Mutating a nanobody against a streptococcal diaminopimelate epimerase

The target is diaminopimelate epimerase from Streptococcus, possibly just one domain of it: MKEKIYHPQLEHSAKNMGSGGLEVLSTPALVAFMENLAYEVLQENLPKGQSSVGTQISIEHLAASPIHQTIRIQINEWKKDGRKHIFTLQAYANQTLLATAQHTRYIVDVERFLGKLS

The binder is a nanobody that starts as: QVQLVESGGGLVQAGASLRLSCAASGSFSSDEVWFMGWYRQAPGKQRELVAAIDLDEGTINYADSVKGRFTISRDRAKNMVYLQMNSLKPEDTAVYYCNFLLEKDTVVSVSWGQGTQVTVSS

Predicted complex (target, then binder):
């Protein structure tokens, strides 16, 4: 089971990100951390020229945490259907469950993918 | 429930060759394996992909630093993966790991070996 420790800073607060008025860990920052873990897991097994892009994420942010609270994010399940990869993730502060998420990524050829945007 | 054991590491002089082996055992079907890779980690550095066989894409890929010198191969019947390392350089000094990625009923699982040390002296 893959996991990673994150150390939020003041820039990740709801106040500083503009997603709320309080100096607590924002939902968008937590989403970014969860996506980062899933991205890194896929990237570890991809050759140069391939990457993955996120196409969906849903999160239930169940408990608040102070800005400088260490956050542990883990992947609970990883499913694959061709180039589609689906992750189930959880985030913790110590023993407290902060959030659950489901996240979908697709493997892409970087040059081809970026070429279609031009 | 896949166990991977690497072997074939050692101390050699620059320019020499080594062949690493990765033996897979346990309760699995060889049809479940879709990715087999060799990775290496030098002291103080992040683990990096060296060579991989991707059965879904039908490709074999190598890190730029080993192209033309290293060759990955597979013996499906014996559940073995090999890394032939020629023209070894001191920069190739690392612990080498193999991994298998399996997929059953859409669920992915990852297995890693414990690693084998390769040391290349100048």
């Amino acid at each position: 089971m893959k996991e990673k420790i994150y150390h939020p800073q003041l820039e990740h607060s709801a106040k500083n990100m503009g997603s709320g008025g309080l100096e607590v860990l924002s939902t968008p920052a937590l989403v970014a951390f969860m996506e980062n873990l899933a991205y890194e897991v896929l990237q570890e097994n991809l050759p140069k020229g391939q990457s993955s892009v996120g196409t969906q994420i849903s999160i239930e942010h169940l408990a608040a945490s102070p800005i400088h609270q260490t956050i542990r994010i883990q992947i609970n399940e990883w499913k694959k259907d061709g180039r589609k990869h689906i992750f189930t993730l959880q985030a913790y502060a110590n023993q407290t469950l902060l959030a659950t998420a489901q996240h979908t990524r697709y493997i892409v050829d970087v040059e081809r993918f970026l070429g279609k945007l031009s | 429930q896949v166990q991977l054991v690497e072997s074939g590491g050692g101390l050699v002089q620059a320019g020499a060759s080594l062949r690493l082996s990765c033996a897979a055992s346990g309760s699995f079907s060889s049809d479940e394996v879709w990715f087999m890779g060799w990775y290496r980690q030098a002291p103080g550095k992040q683990r990096e992909l060296v060579a991989a066989i991707d059965l879904d894409e039908g490709t074999i890929n190598y890190a730029d630093s080993v192209k033309g010198r290293f060759t990955i191969s597979r013996d499906r019947a014996k559940n073995m993966v090999y890394l032939q390392m020629n023209s070894l350089k001191p920069e190739d000094t690392a612990v080498y790991y193999c991994n298998f990625l399996l997929e059953k009923d859409t669920v992915v699982s990852v297995s890693w070996g414990q690693g084998t040390q390769v040391t290349v002296s100048s």

The site spans a helix end and its following loop (target Glu44 to Pro47), a strand (target Trp78 to Lys80) and the N-terminus. All structures and binding outcomes here come from computation, not measurement. Numbering is sequential along each chain, without an antibody scheme. Each round makes mutations in the incumbent, the best binder design so far, and is judged against it.

Round 1. What does Thr106→Gly/Val107→Ile/Val110→Pro do in CDR3? Prediction: the variant is a better predicted binder and becomes the incumbent. Gly106 keeps the backbone hydrogen bond to target Lys80, which needs no side chain, while Ile107 and Pro110 lie against target Lys79 and Trp78 as the valines did. These unchanged partners leave the gain unexplained.

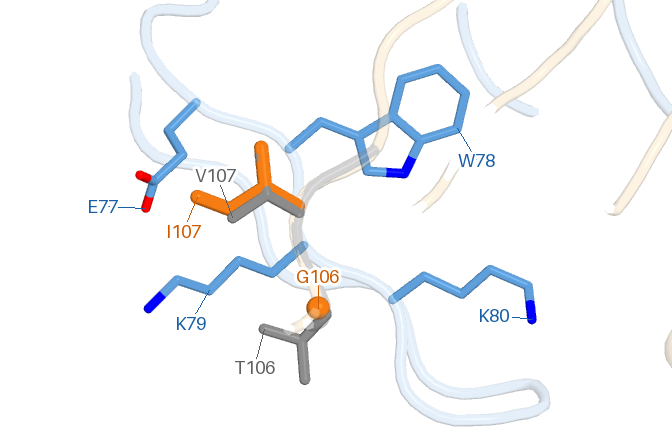
Val107→Ile and Thr106→Gly beside target Glu77 to Lys80, with old side chains gray, new ones orange and the target blue. These views use one predicted model apiece and draw its polar contacts as dashes; the text counts only contacts that most of the models share.

Round 2. How does Trp34→Tyr/Phe35→Ser/Asp54→Asn fare in CDR1 and CDR2? Prediction: it is expected to be a stronger binder, and is carried forward. Ser35 hydrogen-bonds to target Asn45, where phenylalanine only rested, and Asn54 newly bonds to that residue's backbone, so polar partners may suit it. Tyr34 touches target Trp78 as well as Lys80. The pose shifts, with framework Tyr39 bonding to target Lys2 and the Glu44 side chain, although salt bridges to target Glu44 and Arg83 go.

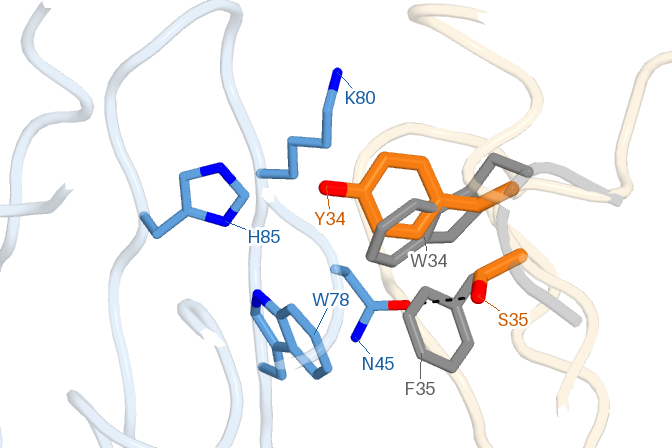
Trp34→Tyr and Phe35→Ser near target Asn45, Trp78 and Lys80, with the old binder laid onto the new pose.

Round 3. What follows from Asn99→Ser/Val108→Gly in CDR3? Prediction: this is a far poorer predicted binder, with no reliable placement on the target. Asn99 had hydrogen-bonded to target Lys2, and Val108 had bonded to the target Trp78 backbone while nestling against Trp78 and Lys80. Shortening them may sacrifice both reach and nonpolar contact.

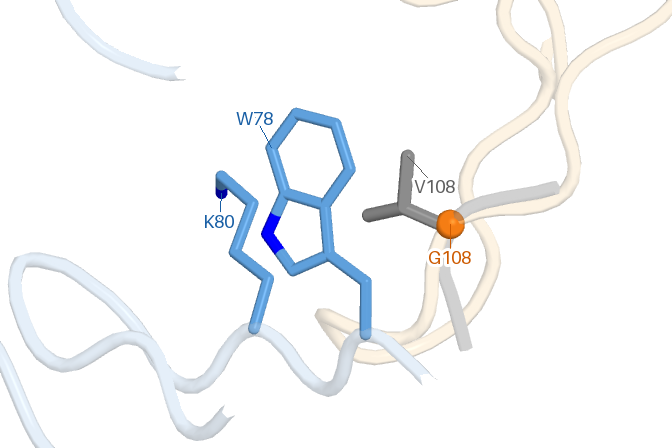
Val108→Gly beside target Trp78 and Lys80, with the variant laid onto the earlier pose.

Round 4. And Ser35→Lys/Asn61→Ile, in CDR1 and CDR2? Prediction: a much weaker binder is expected. Asn61 had hydrogen-bonded to the backbone of target Glu44 and Leu46; isoleucine's side chain cannot, and leans on target Pro47 instead. Lys35 reaches the target Asn45 backbone, but Tyr39 loses its bonds to target Lys2 and Glu44.

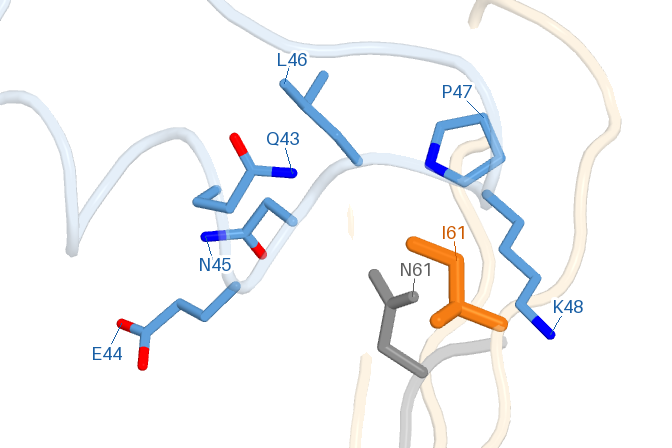
Asn61→Ile beside target Gln43 to Lys48.

Round 5. Where does Ser35→Arg/Glu57→Asp/Gly106→Thr, spanning all three CDRs, lead? Prediction: to a far poorer predicted binder, whose position is uncertain. Glu57 had only grazed the target, so the likelier causes are the extra bulk where Ser35 met target Asn45 and where Gly106 met target Lys80.

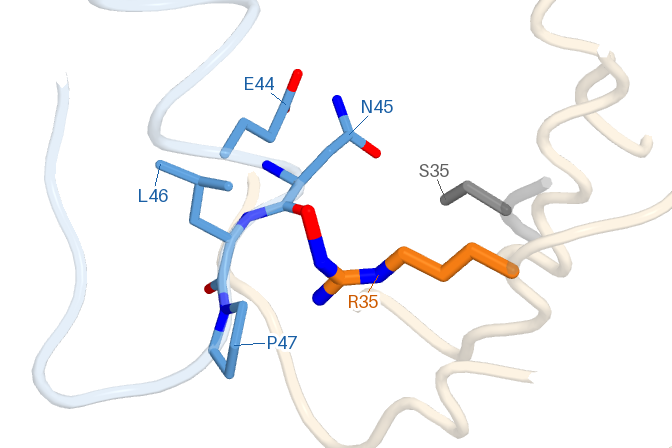
Ser35→Arg near target Glu44 to Pro47.

Round 6. What about Tyr34→Asn/Glu57→Gln/Gly106→Asp? Prediction: the variant is expected to be a much weaker binder, and no dependable pose emerges. Asparagine lacks the ring that covered target Trp78 and Lys80, which may matter. Aspartate might seem a natural partner for that lysine, but the incumbent's bond at 106 runs between backbones.

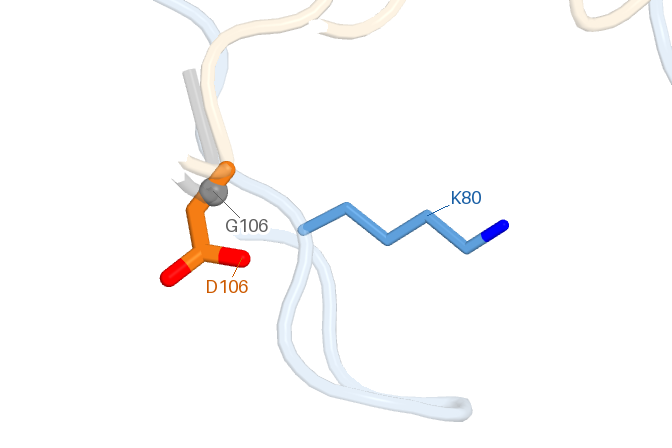
Gly106→Asp beside target Lys80.

Round 7. How does CDR3 take Asn99→Arg/Leu101→Phe/Val108→Leu? Prediction: the result is a far poorer predicted binder. Phe101 and Leu108 keep their predecessors' contacts at the target strand, but Arg99 bonds to target Asn45 instead of Lys2. Framework Tyr39, Gln46 and Trp112 also lose contacts with the target's N-terminal stretch, which new contacts elsewhere apparently cannot replace.

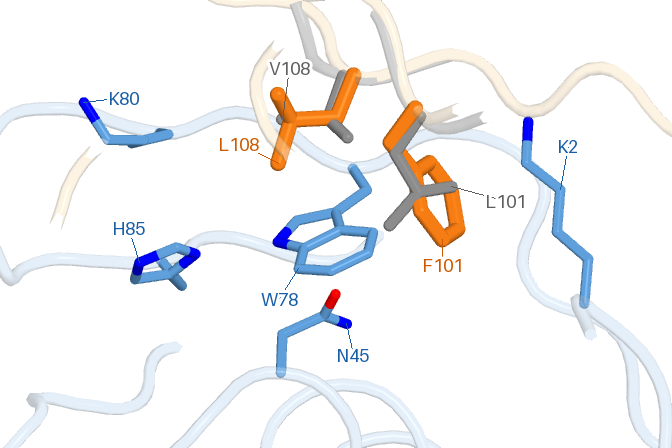
Val108→Leu and Leu101→Phe near target Lys2, Trp78 and Lys80.

Round 8. What comes of Ser35→Arg/Asn54→Asp/Asp56→Glu? Prediction: it is expected to be a weaker binder. Glu56 preserves the salt bridge to target Lys80, and Arg35 bonds to the target Asn45 backbone. Asp54, lacking asparagine's hydrogen-bond donor, lets go of that backbone. The pose moves, and Tyr34 leaves target Trp78 while Tyr39 leaves target Lys2.

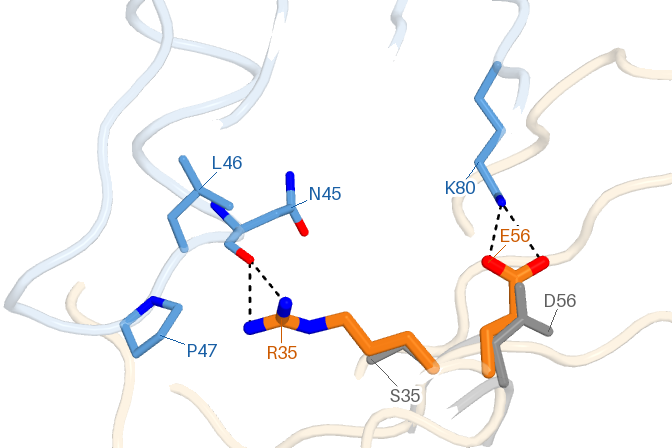
Ser35→Arg and Asp56→Glu near target Asn45 and Lys80, with the old binder laid onto the new pose.

Round 9. How does Tyr34→Glu/Ser35→Asp/Gly106→Tyr compare? Prediction: it is a much poorer predicted binder and cannot be placed with confidence. Acids replace both the ring against target Trp78 and the hydroxyl bonded to target Asn45, while a large ring arrives beside target Lys80. Any of these could be responsible.

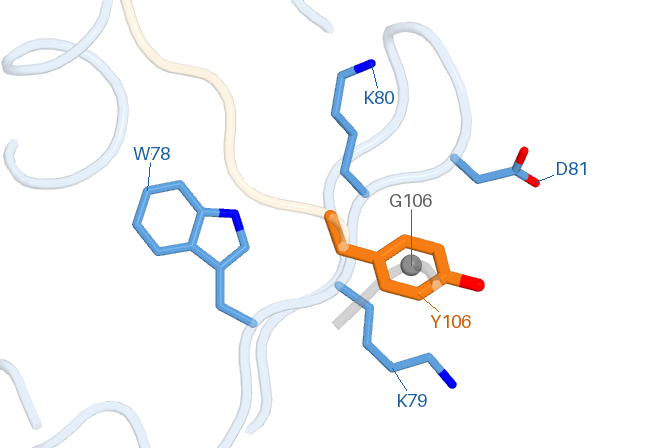
Gly106→Tyr beside target Trp78 to Asp81.

Round 10. What is the effect of Ala52→His/Asn61→Phe/Gly106→Glu? Prediction: a far weaker binder is expected. Phe61 trades the bonds to the target Glu44 and Leu46 backbone for contact with target Pro47 and Lys48. Glu106 retains its backbone bond but sits near the like charge of target Asp81. His52 makes little contact, and in the shifted pose Ser35 no longer bonds to target Asn45.

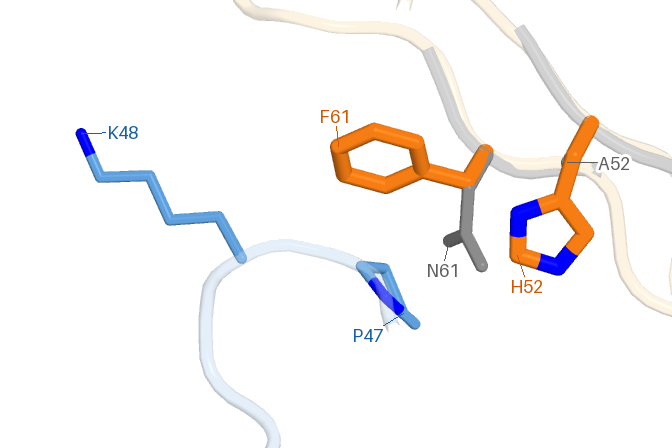
Asn61→Phe and Ala52→His near target Pro47 and Lys48, with the old binder laid onto the new pose.

Round 11. What does Ala52→His/Thr59→Trp do in CDR2? Prediction: the variant is a poorer predicted binder. His52 presses on target Asn45, and Trp59 spreads over target Asn45 to Pro47, where threonine met only Pro47. Yet Asn54's bond to target Asn45 and Tyr39's to target Lys2 disappear, suggesting that added bulk displaces useful polar contacts.

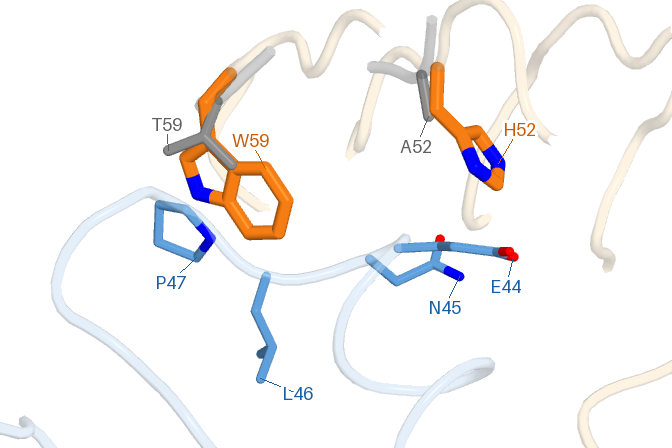
Thr59→Trp and Ala52→His beside target Glu44 to Pro47.

Round 12. And Thr59→Tyr/Asn61→Ser/Glu103→Gln? Prediction: this is expected to be a weaker binder. Tyr59 still meets target Pro47, but Ser61, though polar, seems too short to reach the backbone that Asn61 held. In CDR3, Gln103 exchanges a salt bridge with target Lys80 for a hydrogen bond to its backbone.

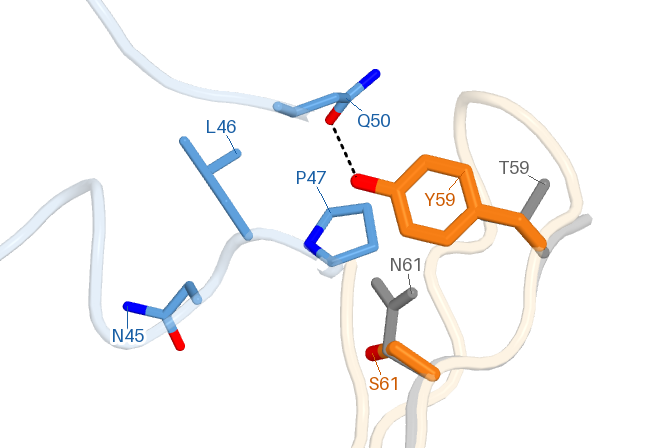
Thr59→Tyr and Asn61→Ser near target Asn45 to Pro47, with the old binder laid onto the new pose.

Round 13. How does Glu32→Asp/Leu55→Ser fare in CDR1 and CDR2? Prediction: it is a better predicted binder and takes over as incumbent. Neither position touches the target consistently, before or after, and Asp56 loses its salt bridge to target Lys80. The contacts offer no reason for the gain.

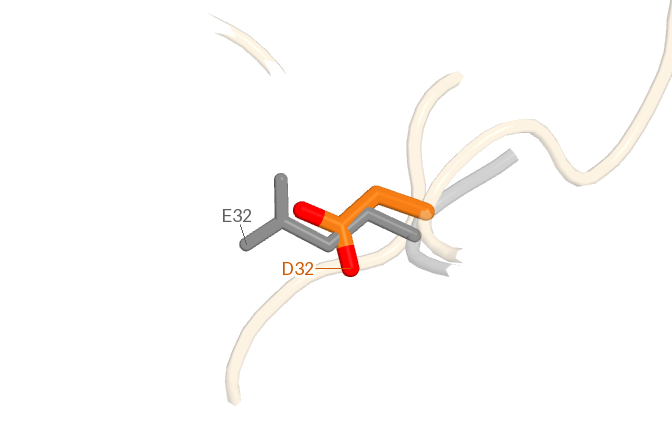
Glu32→Asp, with no target residue near enough to draw.

Round 14. What follows from Tyr34→Trp/Asn54→Arg/Gly58→Arg? Prediction: a stronger binder is expected, and it becomes the incumbent. The larger ring of Trp34 adds target Asn45 and His85 to Trp78 and Lys80. Asn54 had come to merely brush target Asn45, whereas the longer Arg54 lies along it and bonds to its backbone. Both may help. Arg58 makes no lasting contact, and Glu103's salt bridge to target Lys80 is lost.

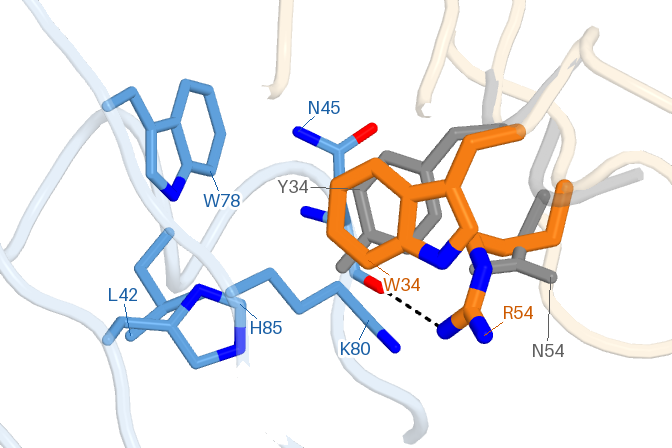
Tyr34→Trp and Asn54→Arg near target Asn45, Trp78, Lys80 and His85.

Round 15. Where does Trp34→Phe/Leu101→Tyr/Pro110→Gly lead? Prediction: to a much poorer predicted binder. Phe34 retains only target Lys80 from tryptophan's broad footprint, and Gly110 scarcely reaches target Met1, where proline had been resting. Tyr101 stays against target Trp78, but Tyr39 and Asn99 release target Lys2. Lost side-chain surface plausibly loosens the fit.

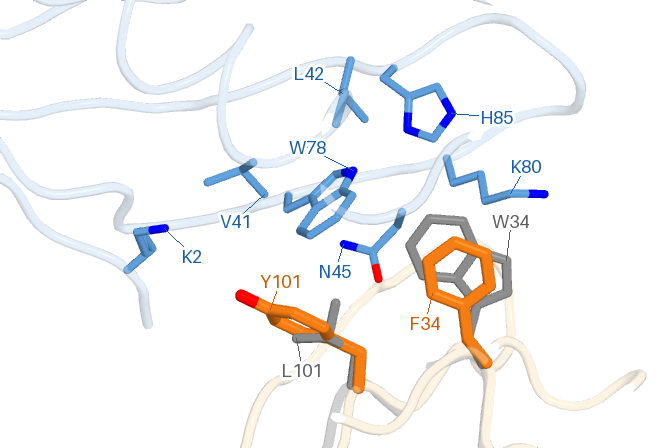
Trp34→Phe and Leu101→Tyr near target Lys2, Asn45, Trp78 and Lys80.

Round 16. What about Ser35→Phe/Arg54→Asn/Gly106→Thr? Prediction: the variant is expected to be a far weaker binder. Thr106 keeps the backbone bond to target Lys80, but the pose shifts, Phe35 touches target Asn45 without bonding, and Asn54 falls out of steady contact. Losing these bonds to Asn45 is a likely cause.

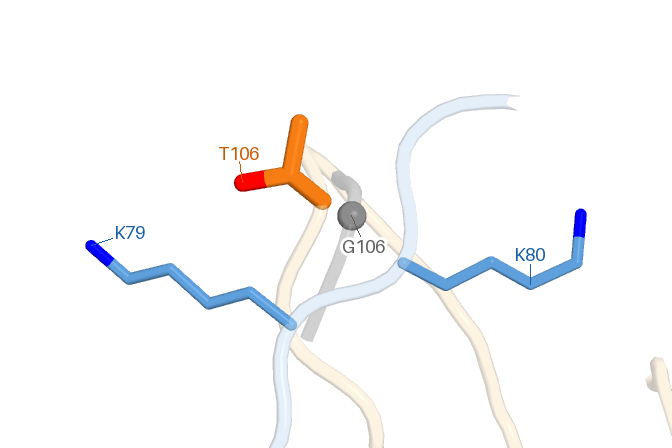
Gly106→Thr beside target Lys79 and Lys80.

Round 17. How does Ser35→His/Pro110→Tyr compare? Prediction: it is a far poorer predicted binder. His35 bonds to both side chain and backbone of target Asn45, but Trp34 and Arg54 lose touch with that residue, perhaps crowded out. Tyr110 meets target Lys2 and Trp78 instead of Met1.

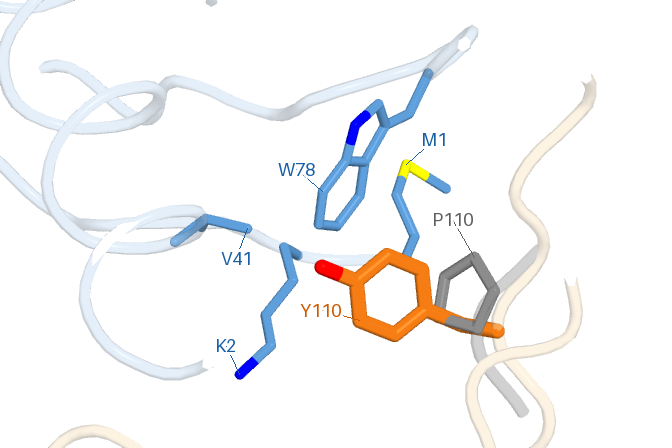
Pro110→Tyr near target Met1, Lys2 and Trp78.

Round 18. What does Arg54→Lys/Thr59→Val do in CDR2? Prediction: a weaker binder is expected. Lys54 reproduces arginine's contacts with target Asn45, while Val59 keeps target Pro47 but loses Leu46. That small difference only partly explains the result.

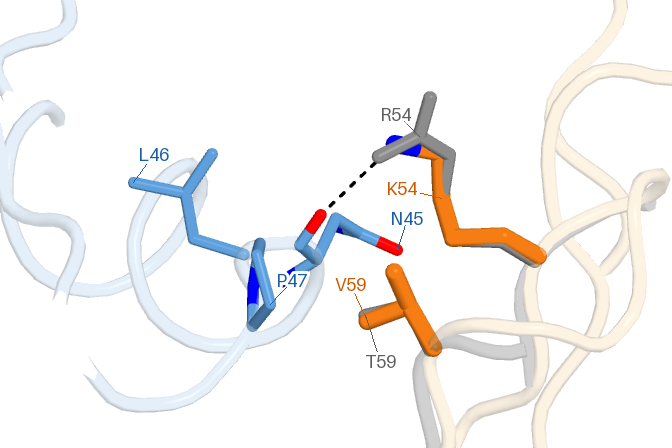
Thr59→Val and Arg54→Lys beside target Asn45 to Pro47.

The best design is the round 14 incumbent, which also builds on rounds 1, 2 and 13. It is a far better predicted binder than the start, with a confidently modelled interface: QVQLVESGGGLVQAGASLRLSCAASGSFSSDDVWSMGWYRQAPGKQRELVAAIRSDERTINYADSVKGRFTISRDRAKNMVYLQMNSLKPEDTAVYYCNFLLEKDGIVSPSWGQGTQVTVSS

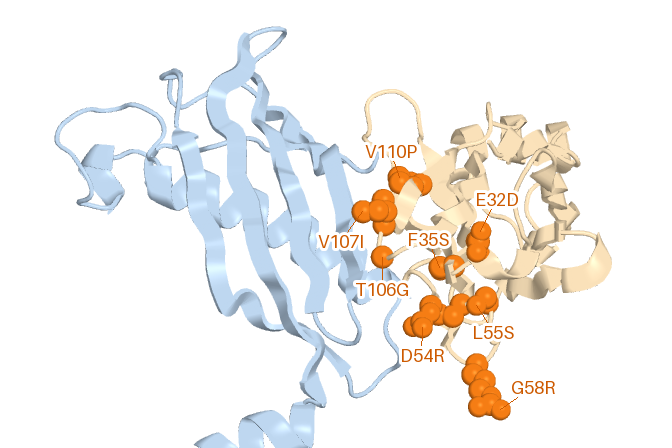
The final complex, with the target pale blue, the binder pale orange and side chains that differ from the start as orange spheres.

What does this target want? Because mutations always came in groups, individual preferences are inferences. Around target Asn45, the predictions favor a small hydrogen-bonding serine at binder position 35, a long arginine at 54 and a broad tryptophan at 34 that also spans target Trp78, Lys80 and His85. Along target Glu44 to Pro47, they favor Asn61 bonding to the backbone, with a modestly sized Thr59 beside the loop.

At the target strand, the predictions favor backbone bonds from binder Gly106 and Val108, with aliphatic side chains at 101, 107 and 108 against target Trp78 to Lys80. At the N-terminus, they favor binder Tyr39 and Asn99 bonding to target Lys2, supported by Gln46, Pro110 and Trp112.

They disfavor bulk or charge at binder position 35, any tested side chain at 106, replacing Asn61 or Asn99, losing the ring at 34, and rings at 52, 59, 101 or 110. Salt bridges to target Lys80 appear dispensable, and extra contact at one position is a poor bargain when it displaces the neighbors.